# Minibinder design against an ESX-1 secretion-associated protein

The target is an ESX-1 secretion-associated protein from Microbacterium, possibly a single domain of it.

Target sequence: MTDLDTDAVVGDLRLDATRWDNVSGEFSRAVTMMSEGATLPFMSFDGITHGLGATTAYNDVLERLRTLLEGGVAETARIAEALRGTATNIETADQDASGG

Starting binder sequence: SDEKELKALKKIYKYLDEAEKLLDKAEKIQDKIYKRLKKAGYLNNPSVKKLLKKMDKLEDKLYKIIDKIRKKPDEIEKEVKKRKKKSD

The two are predicted to dock like this:
């Protein structure tokens, strides 16, 4: 019968949403760690233009990495929310059929 | 929903691959900074030592977190493919 299949599907969706939230949390942890150490100090004795450029290039790459990881937080959270929404829609449709 | 999760997995793997490429690039830039400072004789400077140590520590932590993140989507992929095979 479809009621047991419906409960299993809803449960699976909500479990998966939690798994995606856990992935989002790991991305968030990486973003937080980068925010704490994101900018290298200017090295005064490294006044040769190439050295300054190399330090700037390093920081630019770290900023691009931070932005990419922030994208991961958003995408994983969006999927978790979508799965929960699907689970709720299935539950609502099942309740409407029963309450009739 | 299986289709939505498979699409999300593909995108997250792409993010992790790009993150590893950026971290590899950061390591190459650090190596260039190290070699230049060594040639100029600044490796014994306390501020240079502190900077290089911070860079190494950050890079090591980021590699570890990226590896940890990658294992979680692998678990989701296994479950999604298992359910898809059962329903087909």
């Amino acid at each position: 019968m479809t009621d047991l299949d419906t409960d299993a599907v809803v449960g699976d969706l909500r479990l998966d949403a939690t798994r995606w939230d856990n992935v989002s949390g790991e991305f968030s942890r990486a973003v937080t760690m980068m925010s704490e150490g994101a900018t290298l100090p200017f090295m005064s004795f490294d006044g040769i233009t190439h050295g300054l450029g190399a330090t700037t290039a390093y920081n630019d790459v770290l900023e691009r990495l931070r932005t990419l990881l922030e994208g991961g937080v958003a995408e994983t959270a969006r999927i978790a929310e979508a799965l929960r929404g699907t689970a709720t829609n299935i539950e609502t449709a099942d309740q409407d059929a029963s309450g009739g | 929903s299986d289709e939505k999760e498979l699409k999300a997995l593909k995108k997250i793997y792409k993010y992790l691959d790009e993150a590893e490429k950026l971290l590899d690039k950061a390591e190459k830039i650090q190596d260039k900074i190290y070699k230049r400072l060594k040639k100029a004789g600044y490796l014994n400077n306390p501020s240079v030592k502190k900077l290089l140590k911070k860079m190494d520590k950050l890079e090591d932590k980021l590699y570890k977190i990226i590896d940890k993140i990658r294992k979680k989507p692998d678990e989701i992929e296994k479950e999604v493919k298992k359910r898809k095979k059962k329903s087909d």

All structures and effects on binding described here are computed, not measured.

## 1. I12K

Consider I12K. Relative to the starting binder, which serves as the working design, predicted affinity is sharply lowered. Ile12, in the binder's first helix, rests against target Trp20, Phe27 and Thr76. With lysine there, the model cannot place the binder reliably. The likely reason is that a charged amine is costly to bury against aromatic rings, where isoleucine offers a compact nonpolar surface. The swap is dropped.

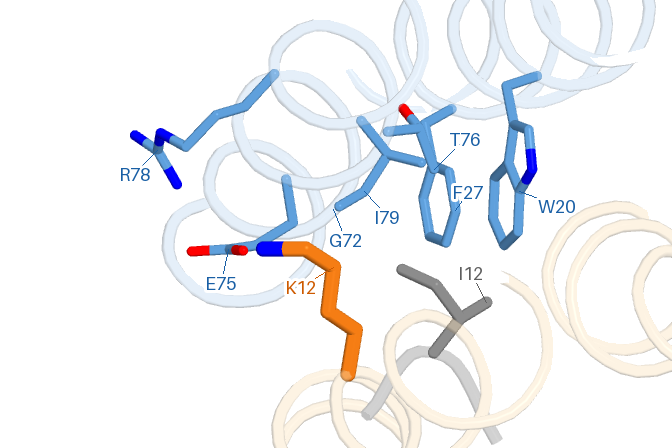
I12K laid onto the earlier pose near target Trp20, Phe27 and Thr76, with the old side chain gray, the new one orange and target residues blue. Here and below, any dashes link polar atoms that lie close in one sampled model; the description keeps to bonds found in a majority of the models.

## 2. I69Y

The predicted affinity conferred by I69Y trails that of the working design by a wide margin. Binder Ile69, in the second helix, lies against target Glu26 and Phe27. The tyrosine mutant has no dependable binding arrangement, so its contacts cannot be read. A long, rigid phenol may simply not fit a space that suits a short, branched side chain. Ile69 stays.

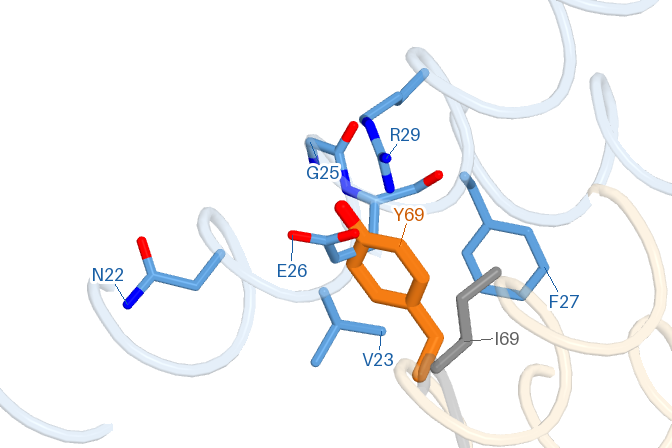
I69Y laid onto the earlier pose, beside target Val23, Glu26 and Phe27.

## 3. Y15F, L58F, I65A and K78E

When Y15F, L58F, I65A and K78E are applied, predicted binding should persist about unchanged. Binder Phe15 keeps the tyrosine's contacts with target Leu68, Gly71 and Gly72 but loses Glu75. Binder Phe58 retains target Leu62 and also reaches Met34 and Gly37. Binder Ile65 covered target Arg29, Ala30 and Met33, whereas alanine only grazes the last two. Binder position 78 makes no lasting contact with either charge.

The extra surface at 58 may offset what is lost at 65, but the binder also shifts on the target and the effects cannot be separated. None of the swaps is kept.

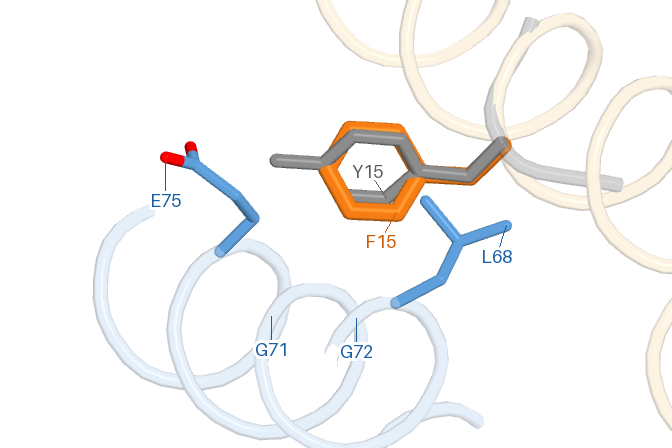
Y15F beside target Leu68, Gly71, Gly72 and Glu75.

## 4. E5R, I12P, L51E and I76L

Given E5R, I12P, L51E and I76L, the model expects greatly diminished binding and finds no convincing placement. In the working design, binder Glu5 hydrogen-bonds to target Trp20, and binder Ile12 and Ile76 both lean on that same ring. Binder Leu51 only brushes target Leu40 and Pro41.

Proline is a natural suspect, since it breaks helical hydrogen bonding at a position already sensitive to lysine. Three of the swaps alter the surroundings of target Trp20, however, and none can be singled out. All are discarded.

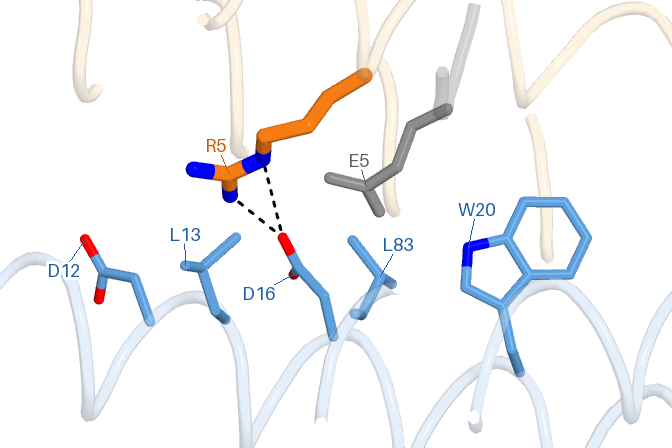
E5R near target Asp16, Trp20 and Leu83.

## 5. L22I, I29L, I65L and E79M

As long as L22I, I29L, I65L and E79M are included, the binder is predicted to underperform the working design. It also docks differently. Binder position 22 moves from target Val61, Arg64 and Leu65 to Glu26 and Phe27. Position 29 leaves target Ala57 and Tyr58 for Arg19, Trp20 and Val23, while position 65 goes from target Arg29, Ala30 and Met33 to Arg64, Leu65 and Leu68. Position 79 loses a faint contact with target Arg19.

The binder's helices have roughly traded partners. Leucine and isoleucine differ only in branching, so side-chain shape may help select between arrangements, though E79M could also contribute. The working design stands.

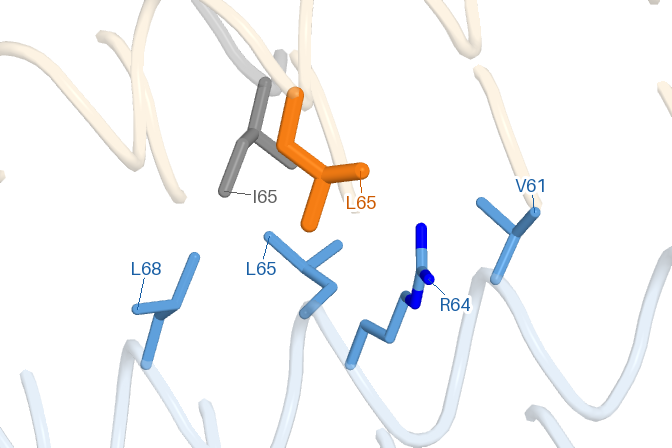
I65L with the old binder laid onto the new pose, near target Arg64, Leu65 and Leu68.

## 6. I65L

Consider I65L alone. Relative to the working design, predicted affinity is neither clearly raised nor lowered. The leucine still meets target Ala30 and Met33 but gives up Arg29, and binder Leu58 loses its contact with target Leu62. Position 65 appears to accept either branching pattern, so this swap alone does not account for the rearrangement in mutant 5. It is not adopted.

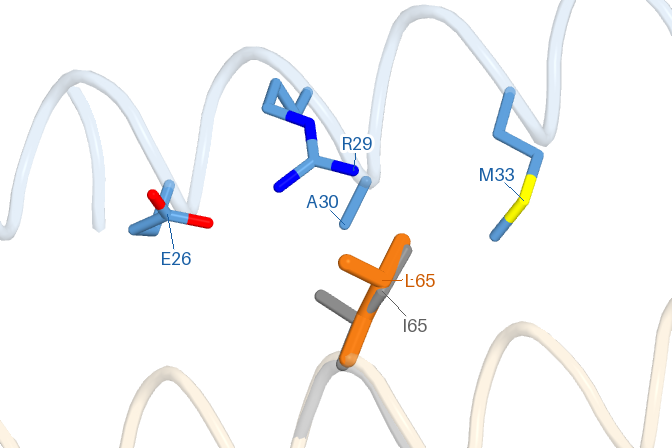
I65L beside target Arg29, Ala30 and Met33.

## 7. L16V, N45D, I69E and E79Q

The computed affinity conferred by L16V, N45D, I69E and E79Q falls far short of the working design's, and the mutant's position on the target is unresolved. Binder Leu16 and Ile69 both normally touch target Phe27. Valine shortens the first, while glutamate turns the second into a negative charge beside target Glu26. Either could spoil this patch.

Binder Asn45, in the loop, has no stable contact, and binder Glu79 only skims target Arg19, making those swaps less likely causes. All four are dropped.

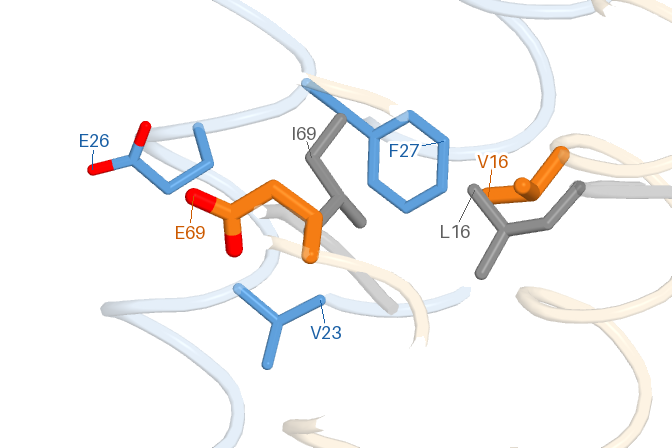
I69E and L16V laid onto the earlier pose, near target Val23, Glu26 and Phe27.

## 8. E5W, Y15K, M55I and K68H

When E5W, Y15K, M55I and K68H are applied, the modelled interaction should weaken severely. No trustworthy complex emerges, so only the old contacts offer clues. Tryptophan replaces binder Glu5, a hydrogen-bond acceptor for target Trp20. Lysine brings charge to where binder Tyr15 covered target Leu68, Gly71 and Gly72. Isoleucine changes the shape that binder Met55 presented to target Leu40 and Tyr58, and mostly neutral histidine is a poor substitute in the salt bridge from binder Lys68 to target Glu26. Any of these could matter, and none is retained.

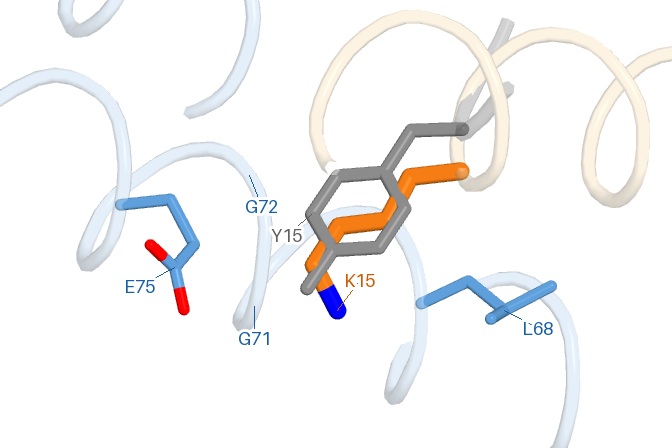
Y15K near target Leu68, Gly71, Gly72 and Glu75.

## 9. L9M

Given L9M, the model expects diminished binding. Like the leucine, binder Met9 touches target Trp20. Elsewhere, binder Leu22, Leu62 and Pro73 pick up target Leu68, Ala30 and Trp20, respectively. Binder Glu5, however, draws away from target Asp16 and loses its hydrogen bond to Trp20.

The longer, more flexible methionine may unsettle this end of the helix, with the lost hydrogen bond outweighing both the added contacts and the relief of like charges. Leu9 stays.

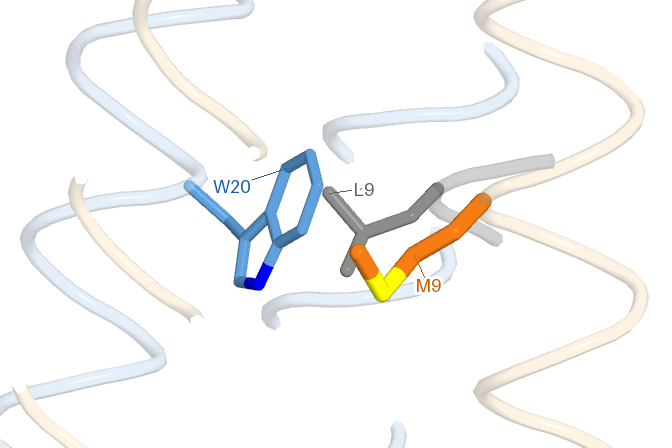
L9M against target Trp20.

## 10. S1Y

As long as S1Y is included, the binder is expected to bind less well than the working design. Binder Ser1, at the N-terminus, hardly reaches target Leu13 and Leu83. Tyrosine settles against Leu83 and hydrogen-bonds to target Trp20, while binder Glu5 loses its own bond to that ring and its contact with target Asp16.

Binder Glu5, Ile12 and Leu37 gain target Ala82, Glu75 and Phe45, respectively, to no net benefit. The tyrosine seems to compete for Trp20, and a mobile terminus may be a poorer anchor than a helix. The swap is dropped.

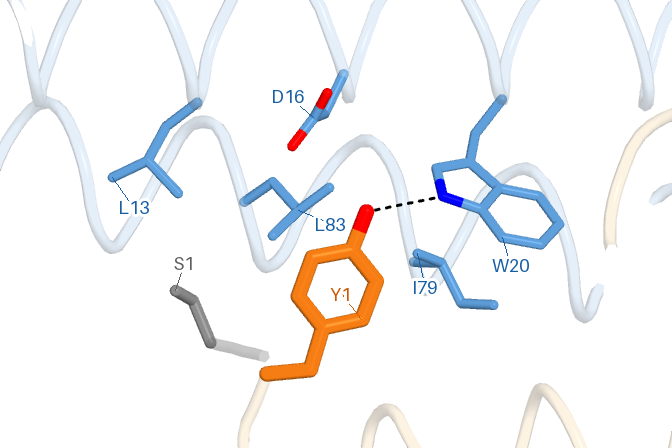
S1Y near target Leu13, Trp20 and Leu83.

## 11. I69L

Consider I69L. Relative to the working design, predicted affinity is lowered. Binder Leu69 touches target Glu26 and Phe27 just as isoleucine does, so the contacts do not explain the loss. Taken with the tyrosine mutant, this suggests that the site needs isoleucine's particular shape as well as its nonpolar character. Ile69 is kept.

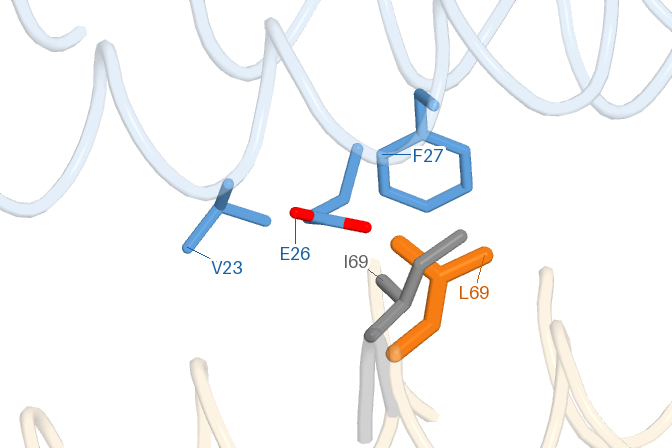
I69L beside target Val23, Glu26 and Phe27.

## 12. E5I, L16E, L62Y and V80I

The predicted affinity conferred by E5I, L16E, L62Y and V80I lies far below that of the working design. The binder adopts another orientation, in which Ile5 and Ile80 have no lasting contacts. Previously, binder Glu5 engaged target Asp16, Trp20 and Leu83, and binder Val80 grazed Asp16. Binder position 16 leaves target Phe27 and only brushes Trp20. Binder position 62 leaves target Met34 for Leu68 and Gly72, hydrogen-bonding to the glycine's backbone.

A carboxylate beside Phe27 or a bulky ring beside Met34 could each disfavor the original arrangement. The whole set is discarded.

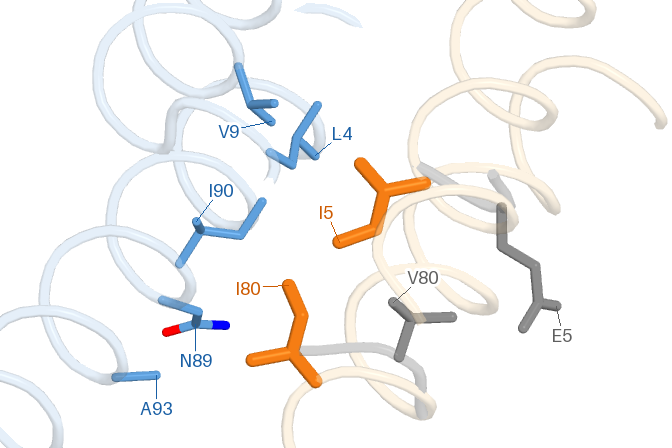
E5I and V80I with the old binder laid onto the new pose, shown with target Leu4, Val9, Asn89, Ile90 and Ala93.

## 13. R83T

When R83T is applied, predicted binding should weaken greatly. Binder Arg83, late in the second helix, forms a salt bridge with target Asp16 despite lying near the positive target Arg19. Threonine is short and uncharged and makes no sustained contact. Binder Leu58 and Pro73 also lose target Leu62 and Val23, respectively, which suggests that the salt bridge helps seat the whole helix. Arg83 stays.

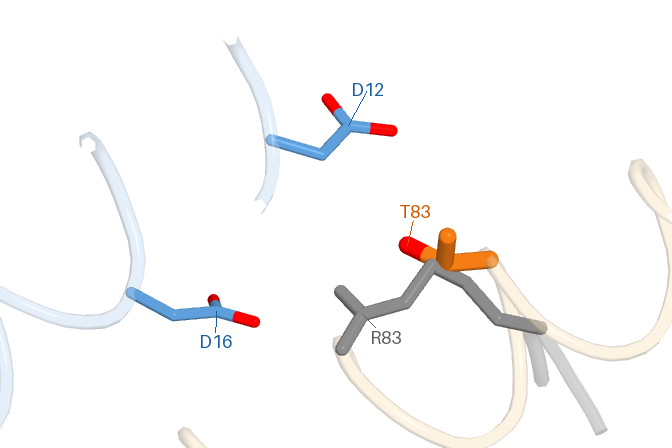
R83T near target Asp12 and Asp16.

## 14. E5Q

Given E5Q, the model expects improved binding. Binder Glu5 hydrogen-bonds to target Trp20 but holds a negative charge close to target Asp16. Glutamine has nearly the same shape, and its neutral amide can both donate and accept hydrogen bonds. It bonds to Asp16 and Trp20, lies against both, and keeps the contact with target Leu83. Binder Leu37 also gains target Phe45.

The benefit probably comes from turning a repulsion into a hydrogen bond without giving up Trp20. This mutant becomes the working design.

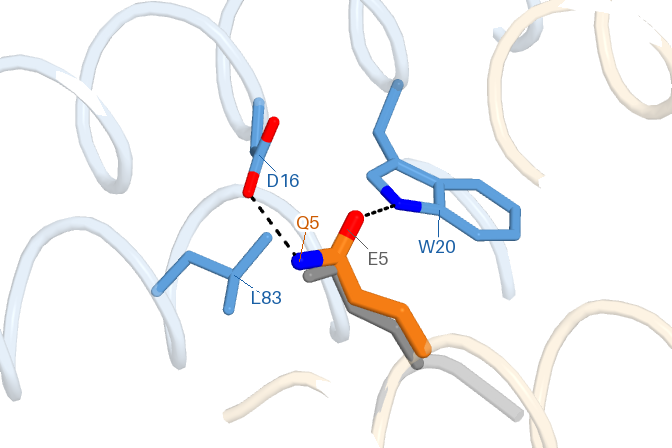
E5Q beside target Asp16, Trp20 and Leu83.

## 15. Y15I, R36K, M55Q and L58F

As long as Y15I, R36K, M55Q and L58F are included, the binder is predicted to outbind the working design carrying E5Q. Binder Ile15 gives up the tyrosine's contacts with target Gly71 and Gly72, keeps Leu68 and reaches Phe27. Binder Phe58 fits against target Met33, Met34 and Leu62, where leucine only grazed Met33, Gly37 and Leu62. Binder Gln55 retains target Tyr58 but loses Leu40, and binder Lys36 brushes target Leu52, where arginine had no stable partner. Elsewhere, binder Leu62 gains target Met33, and binder Lys11 comes near the like-charged target Arg78.

Fuller nonpolar contact at 15 and 58 is a plausible explanation, but no swap is isolated, and L58F also appeared in mutant 3 without a net gain. All four are carried forward.

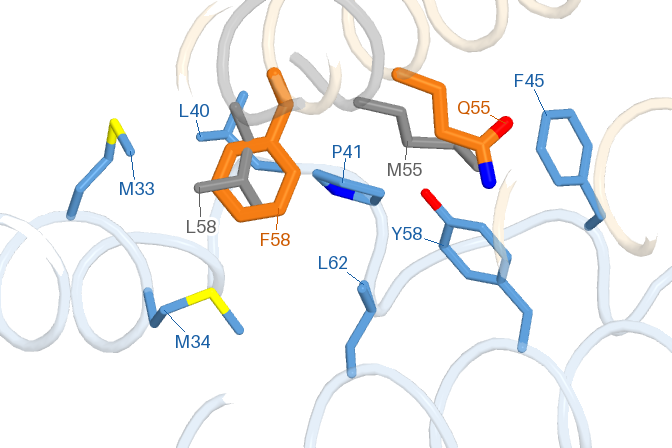
L58F and M55Q near target Met33, Met34, Leu40, Tyr58 and Leu62.

## 16. A8Y, K11N, L16W and I69R

Consider A8Y, K11N, L16W and I69R. Relative to the working design, predicted affinity is steeply lowered, and the binder sits differently. Binder position 8 moves from target Trp20 and Ile79 to Leu40 and Tyr58. Position 11 trades its salt bridge with target Glu75 for a hydrogen bond to the backbone of target Gly37. Position 16 leaves target Phe27 for Arg64 and Leu65, and position 69 loses target Glu26 and Phe27 without finding a steady partner.

Two large rings and a charge at formerly nonpolar positions probably make the original fit untenable, although their shares are unknown. None of the swaps is kept.

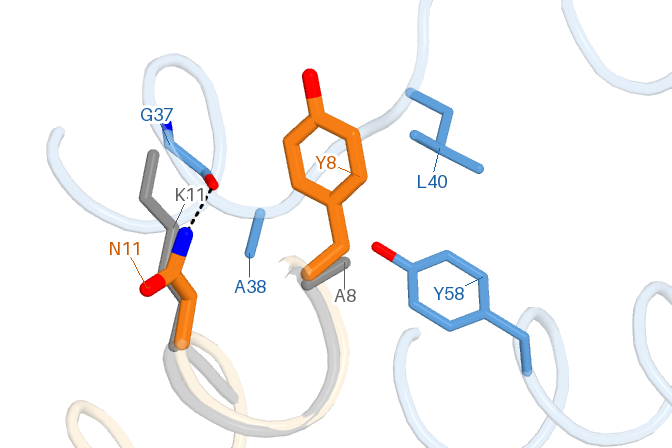
A8Y and K11N with the old binder laid onto the new pose, near target Gly37, Leu40 and Tyr58.

## The resulting design

Mutant 15 is the best design overall, carrying E5Q, Y15I, R36K, M55Q and L58F. Its interface is modelled with confidence, and its predicted binding is far better than the starting binder's.

Final binder sequence: SDEKQLKALKKIYKILDEAEKLLDKAEKIQDKIYKKLKKAGYLNNPSVKKLLKKQDKFEDKLYKIIDKIRKKPDEIEKEVKKRKKKSD

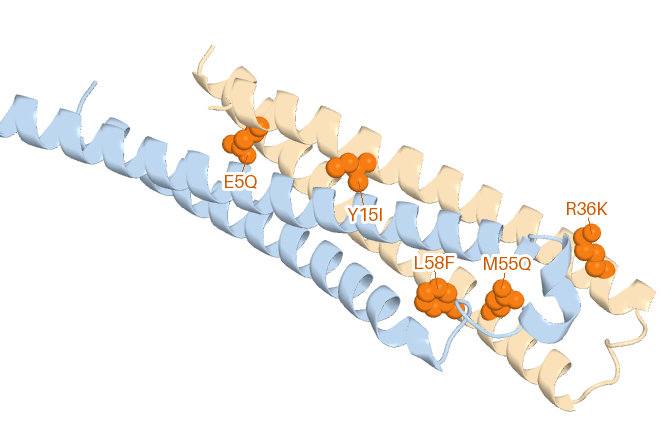
The final complex, with the target pale blue, the binder pale orange and the side chains that differ from the start as orange spheres.

## What this target wants

The predictions favor a closely fitted nonpolar core around target Trp20 and Phe27. Binder Leu9, Ile12 and Ile69 have the most direct support, with Ala8, Ile15, Leu16 and Ile76 completing the patch. Further along, the favored design sets binder Phe58 and Leu62 against target Met33 and Met34, while position 65 accepts isoleucine or leucine. Binder Leu22, Ala26 and Ile29 follow the target helix from Ala57 to Leu65, and binder Leu37, Leu51 and Leu52 meet target Phe45, though none of these is tested alone.

Around target Asp16, the predictions favor a neutral amide at binder position 5, which also bonds to target Trp20, and arginine at 83, which in the final model pairs with both target Asp12 and Asp16. Binder Lys11 and Lys68 add salt bridges to target Glu75 and Glu26, of untested individual value.

The predictions disfavor charged or oversized side chains in the core, an acid at binder position 5, loss of the Arg83 salt bridge, and swaps that cost position 5 its bond to target Trp20. Even conservative swaps at binder positions 9 and 69 lower predicted affinity, so the shape of a nonpolar side chain deserves as much attention as its chemistry.